Designing a minibinder against an elongation factor Tu-type domain

The surface this binder covers is mostly beta strand, with exposed hydrophobic side chains bordered by charged ones. It belongs to an elongation factor Tu-type domain-containing protein from Thermococcaceae. Every structure and binding effect described here is computed rather than measured.

Target sequence: MGFLSRLFGGKKETDTEEIQIVSRKPVGKFHVEKVFHIMGRETLVGTVERGVIYPGYKVKGKKAAVIYRIEKGRKAVDFVVDGDKAALILEGITKAEEGDTLEVYQS

Starting binder, 67 residues: QPPDVTKLTPAELKEYIDGIPQSVKDAQAEAAAIEDPEDREMFLDLLGAIAKAPLGDATEEYERKLQ

In silico complex, binder last:
């Protein structure tokens, strides 16, 4: 029973690699000042230009990525607001560059 | 890109966990090539944060899967 499920089961994986942004308006904007790649994670350092940004939200560069962790002043924070300088530690790669302003989506 | 630890076997998790110290050393060496001292300091601070959480998460998952 379970063996055959493993052999044929499982989800279709073809489109699951792609981070999807549901058809919702952006909730914020983030201006990228620096991009670091540290132990395989893309990290965006910059300034919140609009809105409130929480871990779990998505940022959209050339590709979308999930915000795994936000740091402000060298400590993890639960959110950042307009005007805050922060580091967005991501799951996924946006391919953003310095000077880009990225839209942020709740989902 | 860090792996989803819930999808790794115990053997894969142990290999991943055991490799983190060397990955930190490699990243520290990358930081030495950063010219701007403020950028270098920022990189190293973020490296500390980035390394600590996945070690804890992977270790917990490893122990959970050994039960």
């Amino acid at each position: 029973m379970g063996f055959l499920s493993r052999l044929f089961g499982g989800k279709k994986e073809t489109d699951t690699e792609e981070i999807q942004i549901v058809s919702r308006k952006p909730v914020g904007k983030f201006h990228v000042e620096k991009v670091f790649h540290i132990m395989g994670r893309e990290t965006l350092v910059g300034t919140v230009e609009r809105g409130v940004i929480y871990p779990g939200y998505k940022v959209k560069g050339k590709k979308a990525a999930v915000i795994y962790r936000i740091e402000k002043g060298r400590k993890a924070v639960d959110f950042v607001v307009d005007g805050d300088k922060a580091a967005l530690i991501l799951e996924g790669i946006t391919k953003a560059e310095e000077g880009d302003t990225l839209e942020v989506y709740q989902s | 890109q860090p792996p989803d630890v819930t999808k790794l076997t115990p053997a894969e998790l142990k290999e991943y966990i055991d490799g983190i110290p060397q990955s930190v050393k490699d990243a520290q060496a990358e930081a030495a090539a950063i010219e701007d001292p403020e950028d270098r300091e920022m990189f190293l601070d973020l490296l500390g944060a980035i390394a600590k959480a996945p070690l804890g998460d992977a270790t917990e998952e490893y122990e959970r899967k050994l039960q």

The binder's second helix lays M42, F43, L46, L47 and I50 over a patch that includes target F36, I38, M39, V45 and I89. Binder D39 forms a salt bridge with target K34, while E41 and D45 pair with target R74. Each candidate is made from, and compared with, the current lead, initially this design.

1. How is predicted binding affected by P2T? It isn't, really. The binder's loop proline rests against target R41, and threonine hydrogen-bonds to that arginine instead. The exchange appears even, and the starting design stays.

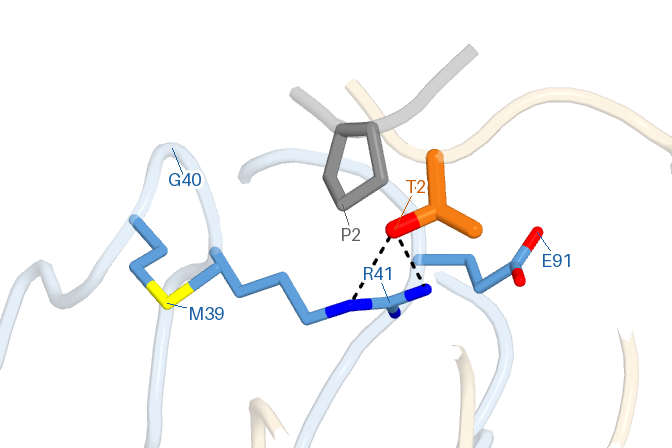
P2T, with the old side chain in gray, the new one in orange, and target M39, G40, R41 and E91 in blue. Dashes in these pictures mark polar contacts in a single prediction; the text follows the consensus of the predictions, so the two can differ.

2. In which direction would you predict M42E with D45G to shift affinity? Downward; affinity likely drops. Glutamate still lies against target F36 and V45, but brings a charge to that nonpolar surface, while glycine gives up the salt bridge to target R74. Either change could be responsible, and neither is kept.

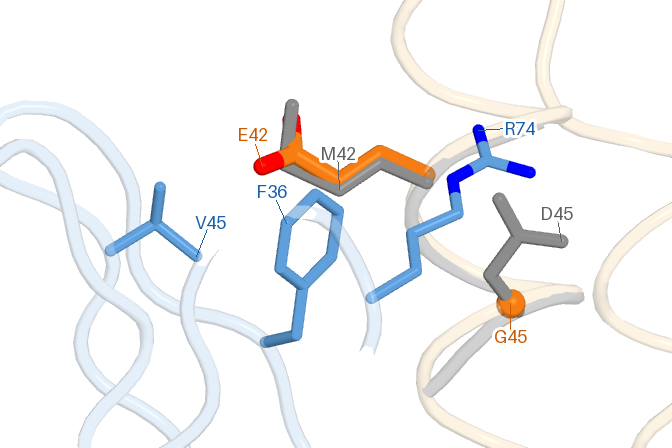
M42E and D45G beside target F36, V45 and R74.

3. What would you expect D26N with D57E to do to binding, if anything? Probably strengthen it. Position 26, in the first helix, has no lasting target contact either way. Where D57 only grazes target Y68, the longer glutamate hydrogen-bonds to it, and binder A49 also meets target E71. The added reach is a plausible cause, though the changes are not tested separately. Both enter the current lead.

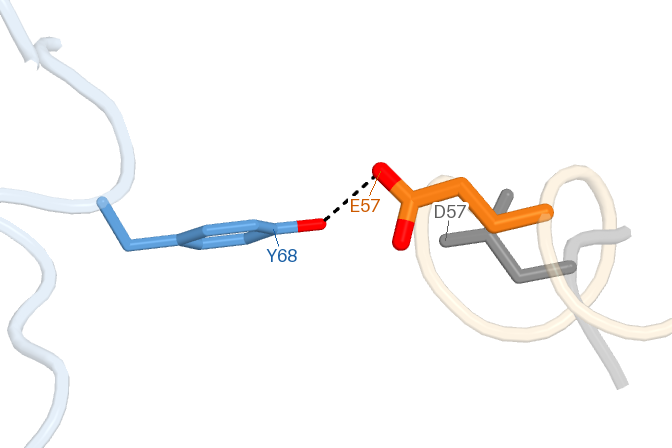
D57E beside target Y68.

4. How does modelled binding respond to L46Q? Negatively, and by a wide margin. Leucine sits mid-interface against target F36, I38 and T43. Glutamine leaves them to hydrogen-bond with target E71 and touch I89, and the binder's A49 contact and E57 hydrogen bond disappear. New contacts with target F3 and L7 apparently cannot replace a well-seated hydrophobic side chain, so leucine stays.

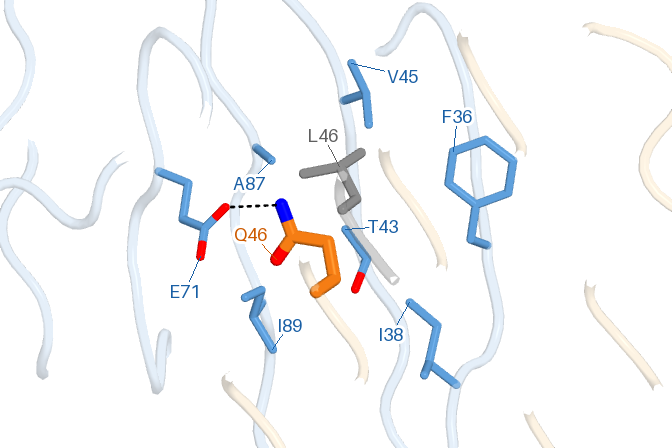
L46Q among target F36, I38, T43, E71 and I89.

5. Which way should Q1T with E57Q move predicted affinity? Neither way; it is likely unchanged. The binder's first residue remains marginal, brushing target G40, and binder L46 gains contact with target A87. Q57 preserves the hydrogen bond to target Y68, suggesting that this bond needs no negative charge. The current lead stands.

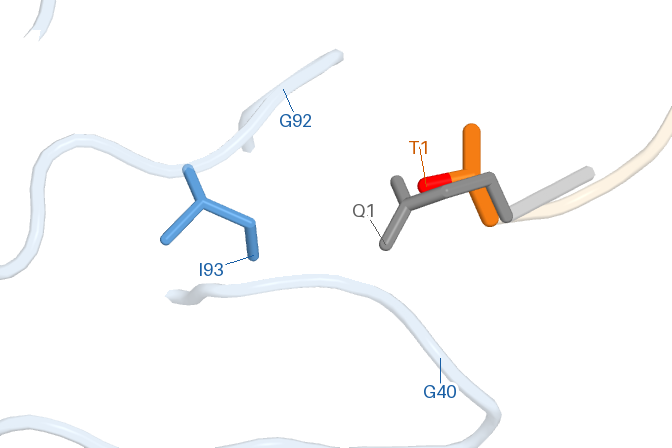
Q1T near target G40, G92 and I93.

6. What, if anything, is Q28E likely to do to binding strength? Probably nothing. Neither side chain at this first-helix position holds a contact with the target. Binder D39 slips off target F36 at no evident cost, and the change is left behind.

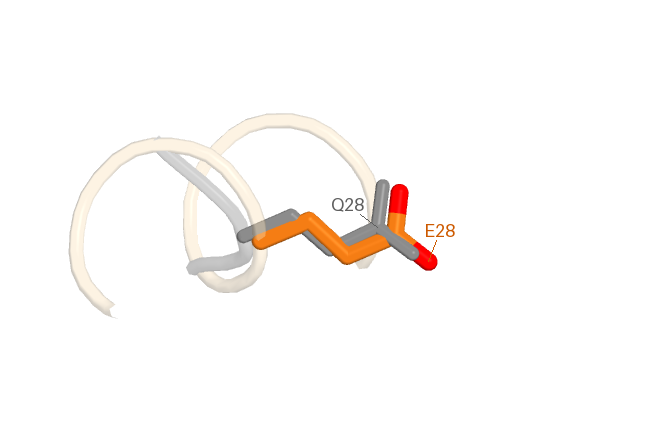
Q28E, with no target residue near enough to draw.

7. How is computed binding affected by S23W with D45E? Negatively. In the first helix, S23 skims target M39, whereas tryptophan lies against target L4 and F8, and other binder residues meet target F3 and L7. E45 keeps the salt bridge to target R74, but E57 loses its hydrogen bond to target Y68. That loss may matter, though neither change can be singled out. Both are dropped.

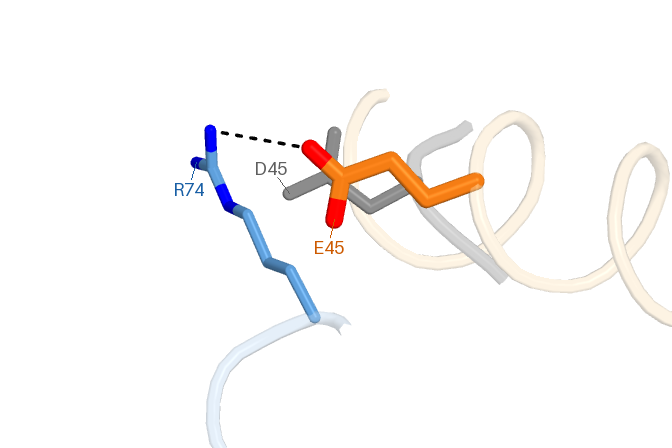
D45E beside target R74.

8. In which direction would you predict F43L with A51G to shift affinity? Sharply downward. In the current lead, F43 covers target F36 and I38, and A51 touches target M39. The candidate cannot be placed reliably on the target, so its contacts are unknown. Losing the aromatic ring may loosen packing, and glycine may destabilize the helix. Neither is adopted.

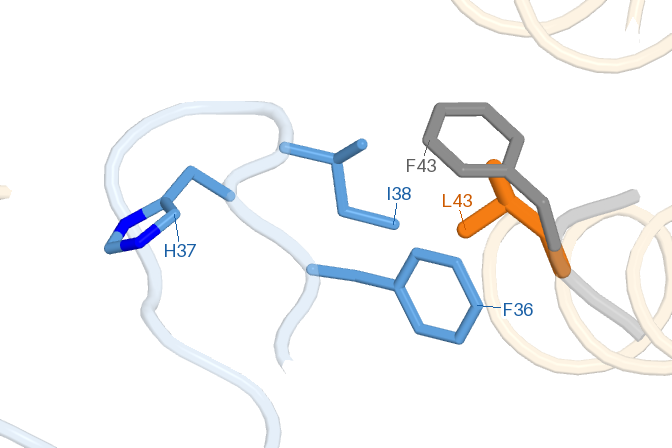
F43L with target F36, H37 and I38.

9. What would you expect P2S with D39Q to do to binding? Probably weaken it. Serine hydrogen-bonds to target R41, much as threonine does in candidate 1. Q39 still touches target K34 but loses the salt bridge and its contact with target F36, while binder A49 leaves target E71. The lost charge pair is the likelier cause, although it is not isolated. The current lead is retained.

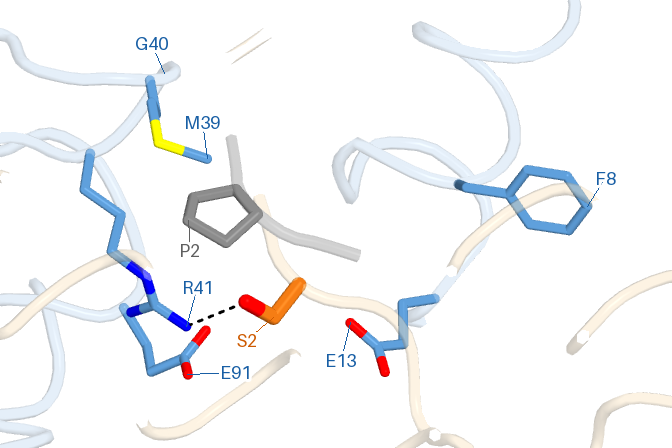
P2S near target M39, G40, R41 and E91.

10. How is predicted binding affected by P54Q? Positively, and strongly so. Proline, in the second helix, hardly reaches target Y68, whereas glutamine hydrogen-bonds to target R41. Binder P2, E15 and L46 also gain contacts with target G40, F3 and A87, respectively. Since proline lacks the backbone NH that a helix uses for hydrogen bonding, replacing it may also help the helix settle. This candidate becomes the current lead.

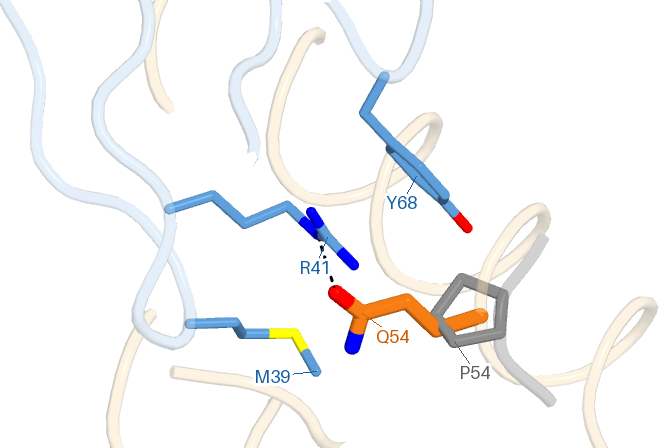
P54Q with target M39, R41 and Y68.

11. Which way would you expect Y16H to move affinity? Neither; it likely holds steady. The first-helix tyrosine only grazes target F3 and L4, and histidine makes no lasting contact. Binder E15 leaves target F3, and Q54 loses its hydrogen bond, which suggests that this bond alone does not explain the previous gain. Tyrosine stays.

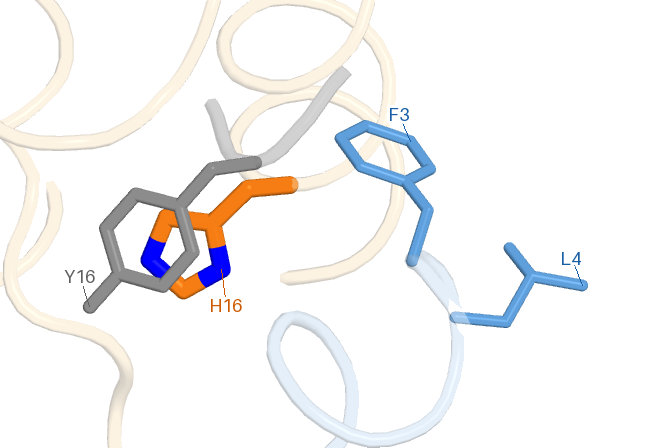
Y16H near target F3 and L4.

12. What is L46G likely to do to the strength of binding? Probably weaken it. Leucine now contacts target F36, I38, E71 and A87, while glycine scarcely reaches I38. Binder I50 picks up target M39 and R41, but E15 leaves target F3. As with glutamine, the loss of central hydrophobic packing seems costly, and leucine is kept.

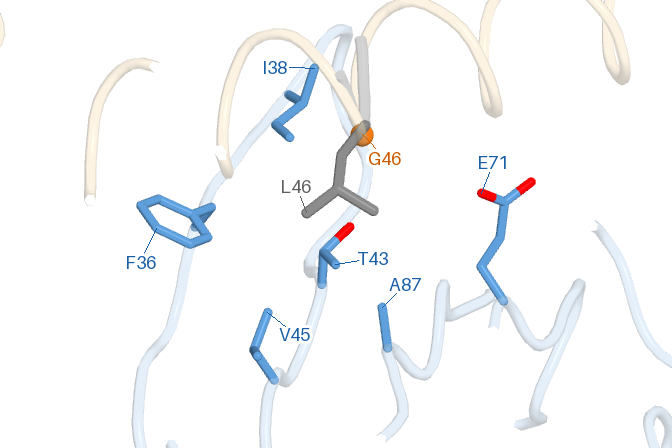
L46G among target F36, I38, T43, V45, E71 and A87.

13. How does modelled binding respond to F43W with Q54F? Very negatively. Tryptophan keeps target F36 but leaves I38 for E33, K34 and V45. F54 trades the hydrogen bond for packing against target I38, M39, R41 and I89. The binder shifts, breaking D39's salt bridge to target K34 and V24's contact with target M39. The added bulk may not fit the original arrangement, and both changes are discarded.

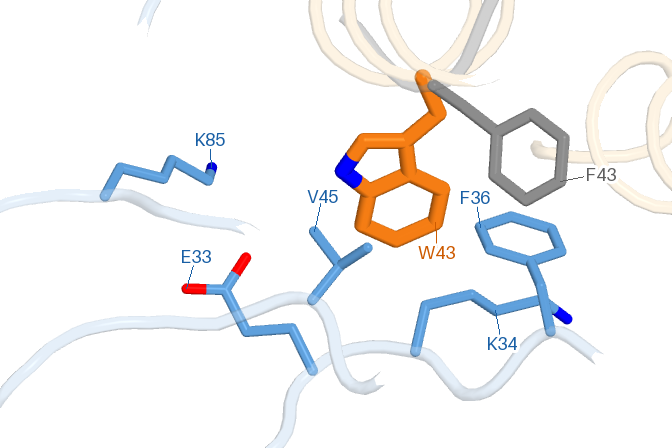
F43W near target E33, K34, F36 and V45, with the old binder overlaid on the new pose.

14. In which direction should E15I shift predicted affinity? In neither, to speak of. This first-helix position keeps its contact with target F3 and adds L7, which binder P3 and L8 also reach. Isoleucine suits those nonpolar partners, yet the added contacts bring no clear benefit, and the current lead stands.

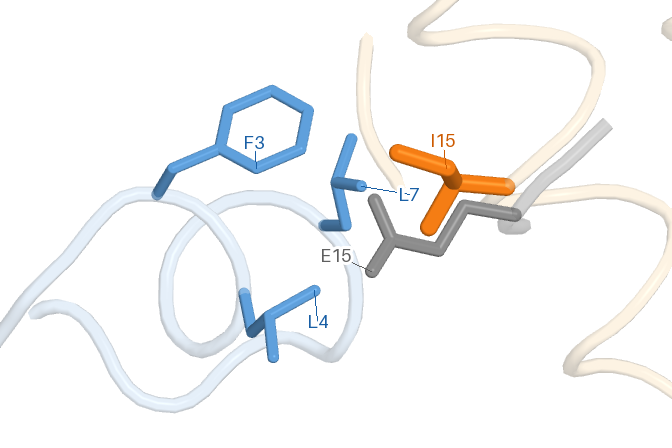
E15I beside target F3, L4 and L7.

15. What would you expect E15V with E30D to do to binding, if anything? Probably nothing. Valine gives up the contact with target F3, and the shorter aspartate loses a faint touch on target H37. Both first-helix contacts appear dispensable. Neither change is carried forward.

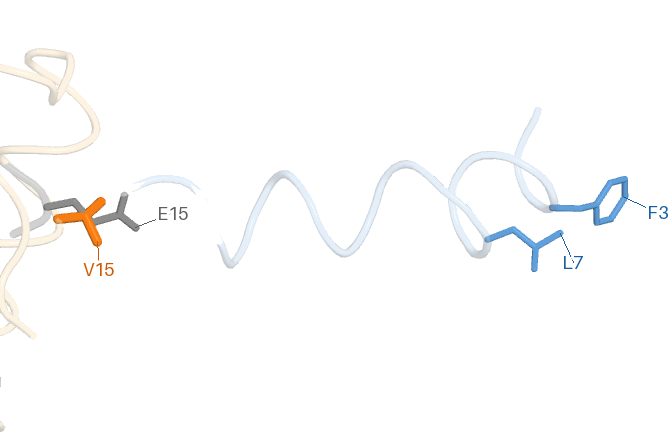
E15V near target F3 and L7.

16. How is computed binding affected by A53S? Hardly at all. Like alanine, serine on the second helix nestles against target Y68 and R69, and it adds a hydrogen bond to Y68. That bond may only repay the cost of stripping water from the hydroxyl. Alanine remains.

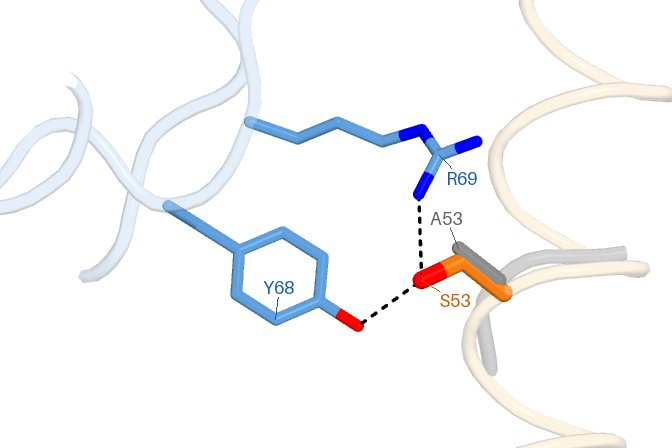
A53S beside target Y68 and R69.

17. Which way would you predict Q1E to move affinity? Neither way; it is likely unchanged. Glutamine at the binder's tip brushes target G40, E91, G92 and I93, and glutamate brushes just G40 and G92. Binder E15 again loses target F3 without apparent penalty. The change is not kept.

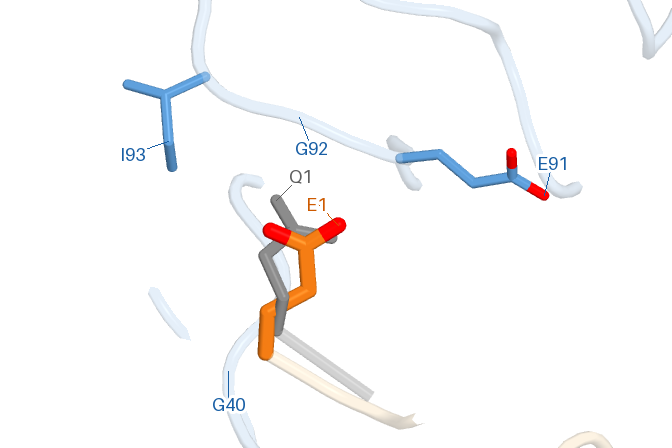
Q1E near target G40, E91, G92 and I93.

18. What are E15Y and A53F together likely to do to binding strength? Probably nothing. Tyrosine extends the contact with target F3 to L4 and L7, while phenylalanine keeps target Y68 and R69 and adds A76. Both sites seem to have room for a ring without rewarding it, though opposing effects could cancel. The current lead holds.

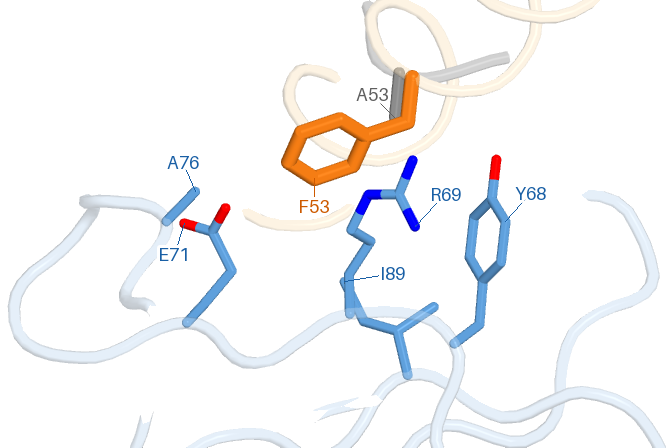
A53F with target Y68, R69, E71, A76 and I89.

The best design overall is candidate 10, which carries D26N, P54Q and D57E. It is predicted to bind far better than the start, and its interface is modelled with confidence.

Final sequence: QPPDVTKLTPAELKEYIDGIPQSVKNAQAEAAAIEDPEDREMFLDLLGAIAKAQLGEATEEYERKLQ

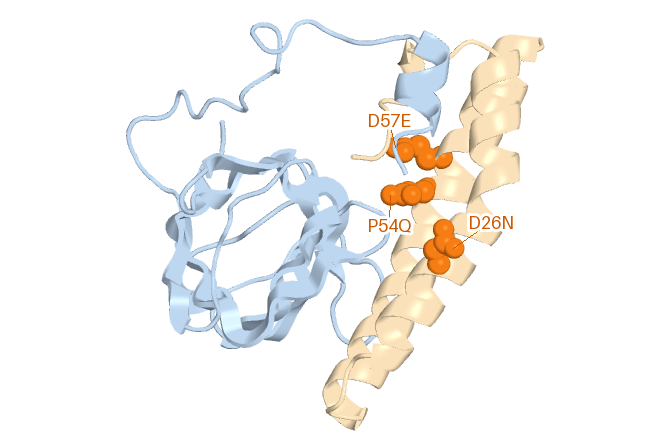
The final complex, with the target in pale blue, the binder in pale orange and the changed side chains as orange spheres.

For this target, the predictions favor a helix with a hydrophobic face: binder M42, F43, L46, L47 and I50 over target F36, I38, M39, V45 and I89. Leucine at 46 has the most direct support, since both glutamine and glycine weaken predicted binding on their own. Methionine at 42 and phenylalanine at 43 also seem worth keeping, though that evidence comes from paired changes.

Around this face, the predictions favor acidic residues at binder 39, 41 and 45, facing target K34 and R74. They also favor glutamine over proline at 54, near target R41, and glutamate or glutamine at 57, long enough to hydrogen-bond with target Y68. They argue against glycine in the binding helix, polar or charged groups in its hydrophobic center, and added bulk at 43 and 54 together. Extra contact with target F3, L4 and L7, or changes at the binder's first two residues, bring no predicted gain in these candidates.